Student: The target is an IclR-ED domain-containing protein from an unclassified Streptomyces: MSIPVGSRFPAYATAMGRVLLSGLDEDAFRAYLERVDLQPLTGHTVRDIEQLRAIITAAREERHCVADRELNQSLRAVAVPVHDRSGVPIAAADIAAGTGTRTLDELRAMVPHLRQCATGIETDLRLVSGP

The starting antibody Fv, numbered sequentially along each chain, is: VH: QVQLQQSGAELVRPGTSVKISCKASGYTFTDHTMGWVKQRPGHGLEWIGDIDPSDGETNYNEKFKGKATLTADTSSSTAYMQLSSLTSEDSAVYFCATRSMGLAYWGQGTTLTVSS VL: DIQMTQSSSSFSVSLGDRTTITCKASEDLWIFFAWFQQKPGNAPRLLISGITKLHTGVPSRFSGSGSGKDYTLSITSLQTEDVATYYCQQFNKIPFTFGGGTKLEIK

Structure prediction before any mutation:
Amino acid sequence: MSIPVGSRFPAYATAMGRVLLSGLDEDAFRAYLERVDLQPLTGHTVRDIEQLRAIITAAREERHCVADRELNQSLRAVAVPVHDRSGVPIAAADIAAGTGTRTLDELRAMVPHLRQCATGIETDLRLVSGP
Amino acid sequence: QVQLQQSGAELVRPGTSVKISCKASGYTFTDHTMGWVKQRPGHGLEWIGDIDPSDGETNYNEKFKGKATLTADTSSSTAYMQLSSLTSEDSAVYFCATRSMGLAYWGQGTTLTVSS
Amino acid sequence: DIQMTQSSSSFSVSLGDRTTITCKASEDLWIFFAWFQQKPGNAPRLLISGITKLHTGVPSRFSGSGSGKDYTLSITSLQTEDVATYYCQQFNKIPFTFGGGTKLEIK
């Protein structure tokens, strides 16, 4: 499975990327964690592999993830998975906002709405691709 | 248990400045953004701006840029609003309030009277 | 700026009645909408955020509804302590803005 994680941004530092990483099988996830170089993009960027493992494991269980100023000092985001017919995350739906506009609590409150959007996308994908 | 205690009423002359304090207790001060709201009779409630105490980031209503300056002192768990170049239009009650999903907890208000 | 309009500035209702207060936004709001209650001499009190979520300690006779541009605060079985001014607020886009308020009085 190829992960198109924020195609221009490090997946470990984005909510969308973390959601997509949560969809890797155990061997692929382990290989990713062994390869990744956690460049500190801000003072908030995750720097500890075990912390990143915990974040992505939680994202898998909770079916959403937030990222707080990890890619950019002024940016927050929340993402939820979009699954294919087999239940595998193939994309993520996200909302990004400036830290001056949205608190983390406000972004977390968007998760039910994002899940409704994701469910609608999943339904539309099944209708288009058949049956 | 969340409590925001504001400084007392102020009577000041036009052209001066005033600094209103908002001391927080009952939560971790750096966990929540602090908002400020102006209330005048007949003008309702106006959002002035907010400050994130964790990094000092501020956001202002454009109407209050140059009028209000927001700061926070994490060591005393106190947020401050300075109002400058005061005029009679600045006479109002000013509130601080914590922001999470909305303005959840409010200070008691500080009455500012600008009188010549 | 997003305009928040409360078309009724005041009205009187009887104890025990059900009443509604409306608020209209000039743009669609997601969930970033709240209702506040303010009694004379006091700070505003958060009643509802996220359109429908009752804040801690708010009686269940209060409820919120709405979507898009139109929002409603409902009070069932009105009590004497509900005499207050009610404000709506959007916090979707800066500057965050409030409605003009609706004053509820008991007949």

Tutor: All structures and outcomes here are model predictions, untested by experiment.

Student: What do light I31->V and N92->Q do?

Tutor: This variant ranks lower, so the start remains the reference. Light I31 rests against the target's helical A109, M110 and H113, while light N92 only grazes the target. Smaller valine may cover that patch less well, but the variant cannot be placed reliably.

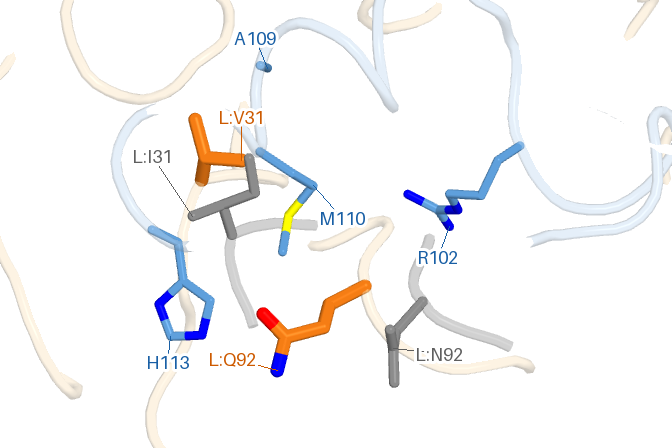
Light I31->V and N92->Q near target R102, A109, M110 and H113, with old side chains gray, new ones orange and target residues blue. Dashes in these pictures mark polar contacts in a single prediction; the text goes by what most predictions agree on, which may be fewer bonds.

Student: And heavy S54->I, D55->G and M101->V with light F91->T?

Tutor: They are computed to be very unfavorable. In the reference, heavy D55 forms a salt bridge with target R69, and heavy M101 and light F91 lie against target E106. Losing charge and bulk could hurt, though the new arrangement is uncertain.

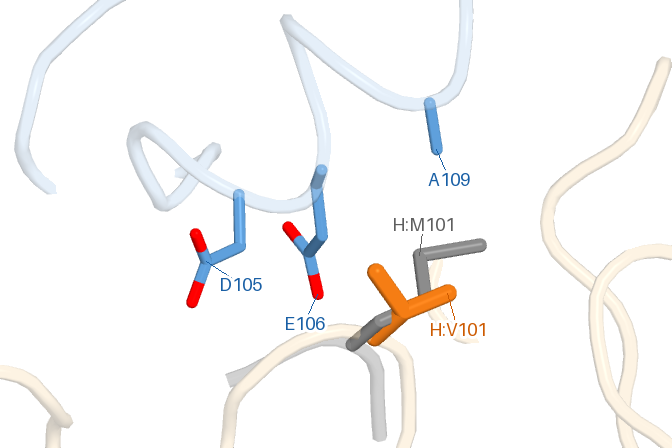
Heavy M101->V near target D105, E106 and A109.

Student: What about heavy D52->I and S100->P with light W30->F?

Tutor: The modelled interaction gets stronger, making this the reference. Heavy position 52 trades a salt bridge with target R76 for packing against T99. Heavy P100 keeps the backbone hydrogen bond to target T103, and heavy G102 gains one to target E106, perhaps because proline stiffens the loop. Light F30 meets target M110 and H113, where tryptophan met I95 and M110. No single mutation can be credited.

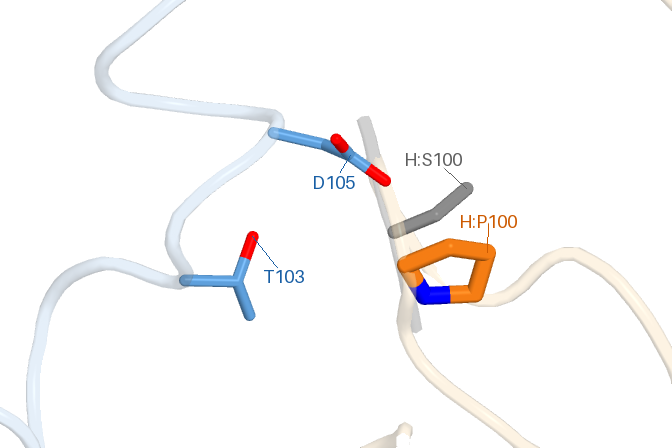
Heavy S100->P beside target T103 and D105.

Student: How do heavy S54->L and D55->Y with light F91->L fare?

Tutor: They rank far lower, and the binding mode is unclear. Tyrosine cannot replace heavy D55's charge pairing with target R69, and leucine removes the light F91 ring from target E106. Either might matter.

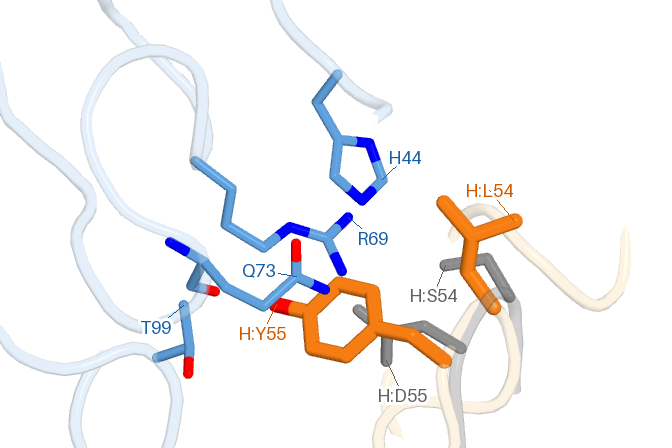
Heavy D55->Y and S54->L overlaid on the reference pose, near target H44, R69 and Q73.

Student: What happens with heavy T33->E and S54->G?

Tutor: The variant ranks far higher and becomes the reference. Heavy T33 hardly reached target T103; glutamate lies against it and forms a salt bridge with R76. Glycine gives up only glancing contacts. Pairing that arginine again plausibly outweighs the lost packing of heavy I52 and backbone bonds of heavy P100 and G102, although neither mutation is isolated.

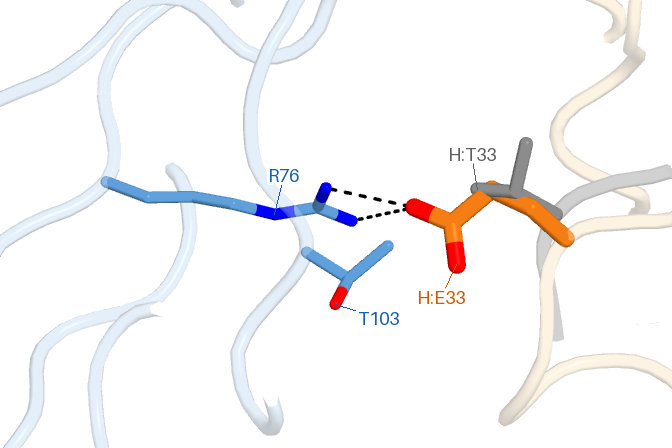
Heavy T33->E beside target R76 and T103.

Student: And heavy D55->W, E57->P and R99->Y with light F96->L?

Tutor: The modelled interaction gets much weaker, with no dependable placement. Heavy D55, E57 and R99 made polar bonds to target R69, T99 and E106, respectively. Uncharged rings probably suit these partners poorly.

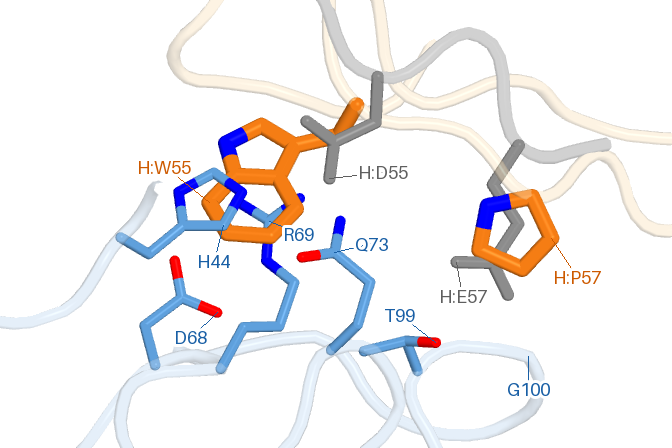
Heavy D55->W and E57->P overlaid on the reference pose, near target H44, R69, Q73 and T99.

Student: What of heavy E57->F and R99->N with light I31->Y and F32->A?

Tutor: That set is computed to be strongly unfavorable. Its contacts are uncertain, but asparagine lacks heavy R99's charge for target E106, and alanine removes the light F32 ring that covered target R102, E106 and M110.

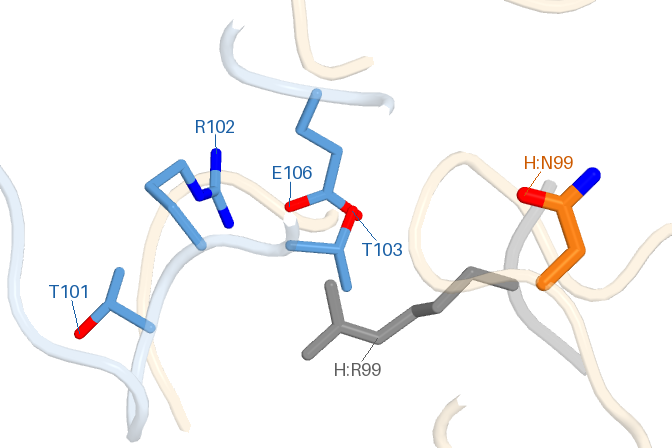
Heavy R99->N overlaid on the reference pose, near target R102, T103 and E106.

Student: How about light F32->Y, F91->Y and N92->Q?

Tutor: They rank far lower. Both phenylalanines sit against target E106, where added hydroxyls might be crowded or costly to bury. Without a reliable structure, that remains a guess.

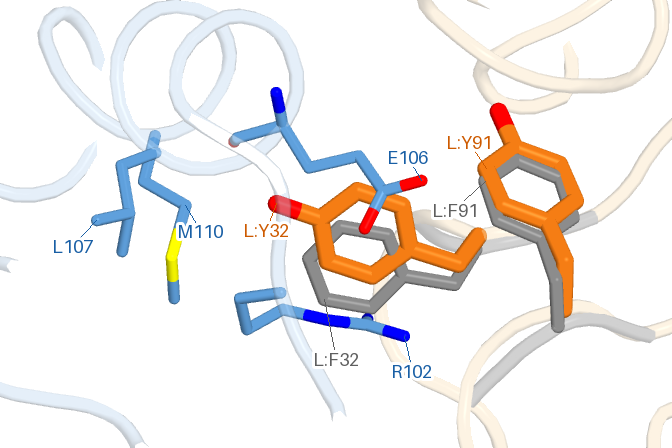
Light F32->Y and F91->Y overlaid on the reference pose, near target R102, E106 and M110.

Student: What comes of heavy A104->K with light F33->L, I94->S and F96->H?

Tutor: These are computed to be favorable and join the reference. None of the new residues steadily touches the target, and the old ones at most brushed it. Elsewhere, heavy E57 and N59 gain hydrogen bonds to the target G100 backbone, the latter in place of packing, and heavy P100 regains its bond to target T103. The effect seems indirect, and the contacts do not reveal its source.

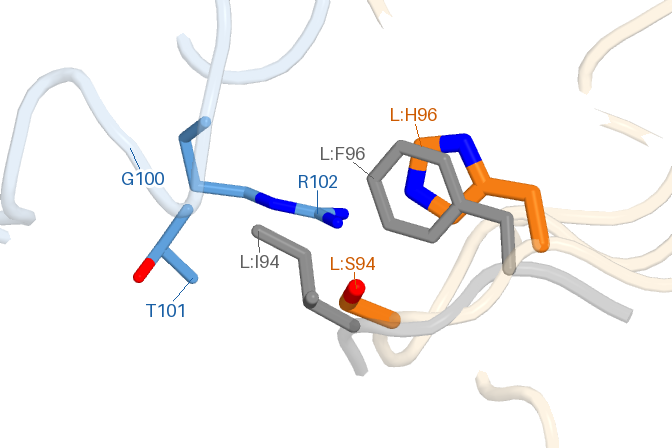
Light F96->H and I94->S near target G100, T101 and R102.

Student: And heavy E33->Q with I52->L?

Tutor: The modelled interaction becomes much weaker. Glutamine bonds to the target T99 backbone instead of pairing with R76, while leucine stays peripheral, like isoleucine. Heavy D55 and P100 also lose hydrogen bonds. The missing negative charge is the likeliest cause.

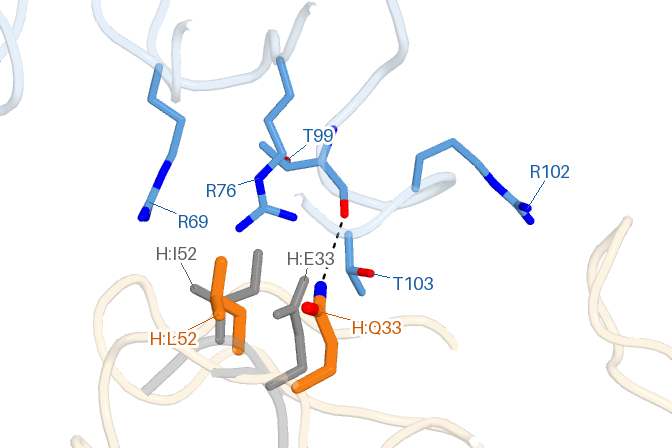
Heavy E33->Q and I52->L near target R69, R76, T99 and T103.

Student: What do heavy R99->K, P100->A and G102->D with light F32->V do?

Tutor: The variant ranks far lower and has no clear docking position. Lysine keeps the charge but may miss target E106, aspartate may repel that same glutamate, and valine offers less surface than light F32.

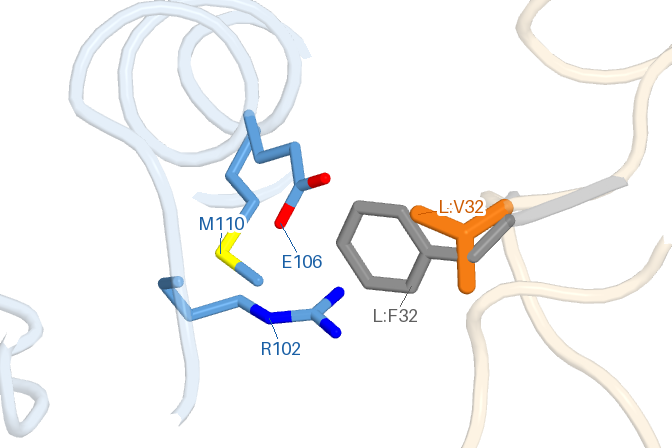
Light F32->V overlaid on the reference pose, near target R102, E106 and M110.

Student: How do heavy I52->E and P100->S with light K53->D compare?

Tutor: They are computed to be very unfavorable. Yet heavy E52 gains a salt bridge with target R76, serine keeps proline's contacts, and light position 53 has no steady contact either way. Heavy D55 and E57 lose bonds to target H44 and G100, so crowded acids may shift their loop, but the contacts explain this only partly.

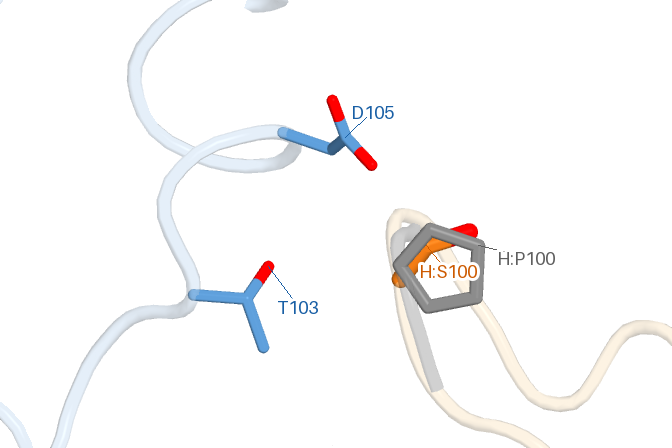
Heavy P100->S beside target T103 and D105.

Student: What about heavy E33->L, I52->D and P100->S with light F91->Y?

Tutor: This ranks far lower. Leucine still touches target T103 but forfeits the R76 salt bridge, and heavy D52's new bridge to target R69 apparently does not compensate. The bonds to target H44 and G100 drop out as in the previous variant. Heavy S100 and light Y91 preserve the earlier contacts, so tyrosine can fit there.

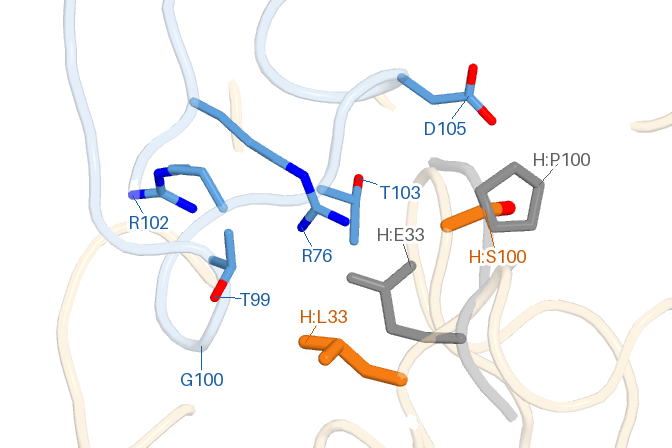
Heavy P100->S and E33->L near target R76, T103 and D105.

Student: And heavy R99->H with light F30->Y, F32->M and F91->R?

Tutor: The modelled interaction gets far weaker, and the geometry is uncertain. Mostly neutral histidine probably loses the salt bridge to target E106, light positions 32 and 91 lose their rings, and the new arginine could repel target R102.

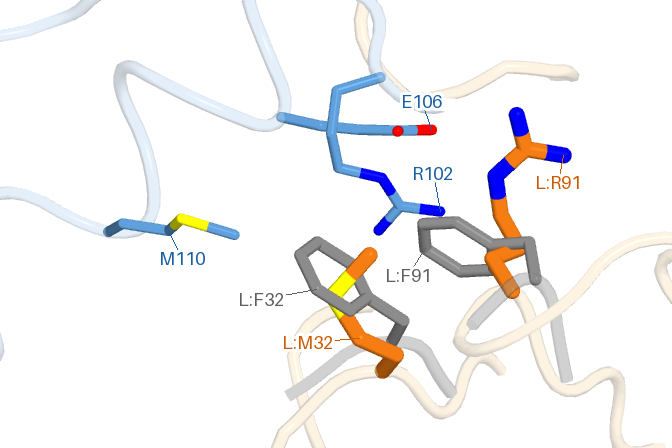
Light F32->M and F91->R overlaid on the reference pose, near target R102, E106 and M110.

Student: Which design ranks highest overall?

Tutor: The one carrying heavy T33->E, D52->I, S54->G, S100->P and A104->K with light W30->F, F33->L, I94->S and F96->H. It ranks far above the start, with a confidently predicted interface: VH: QVQLQQSGAELVRPGTSVKISCKASGYTFTDHEMGWVKQRPGHGLEWIGDIIPGDGETNYNEKFKGKATLTADTSSSTAYMQLSSLTSEDSAVYFCATRPMGLKYWGQGTTLTVSS VL: DIQMTQSSSSFSVSLGDRTTITCKASEDLFIFLAWFQQKPGNAPRLLISGITKLHTGVPSRFSGSGSGKDYTLSITSLQTEDVATYYCQQFNKSPHTFGGGTKLEIK

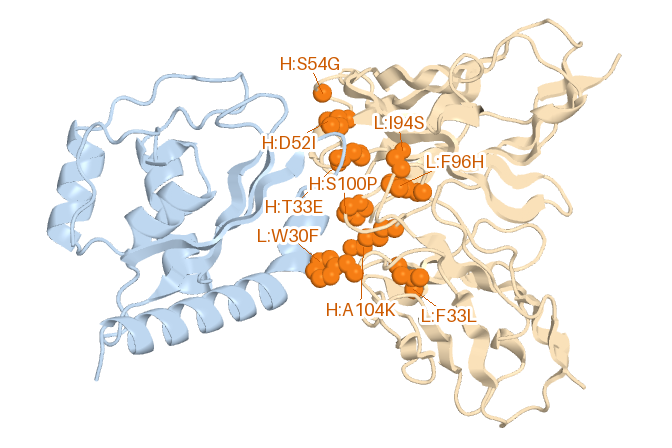
The final complex, with the target pale blue, the binder pale orange and mutated side chains as orange spheres.

Student: What does this target want from a binder?

Tutor: The predictions favor acids at heavy 33 and 55 for target R76 and R69, and arginine at heavy 99 for target E106. Polar heavy E57 and N59 and the heavy P100 backbone hydrogen-bond to the target loop from T99 to T103. Hydrophobic heavy M101 and light F30, I31, F32 and F91 cover the adjoining helix.

They disfavor variants that neutralize those charges, shrink the hydrophobic side chains or add an acid at heavy 52. Since the mutations come in groups, each positional preference is an inference.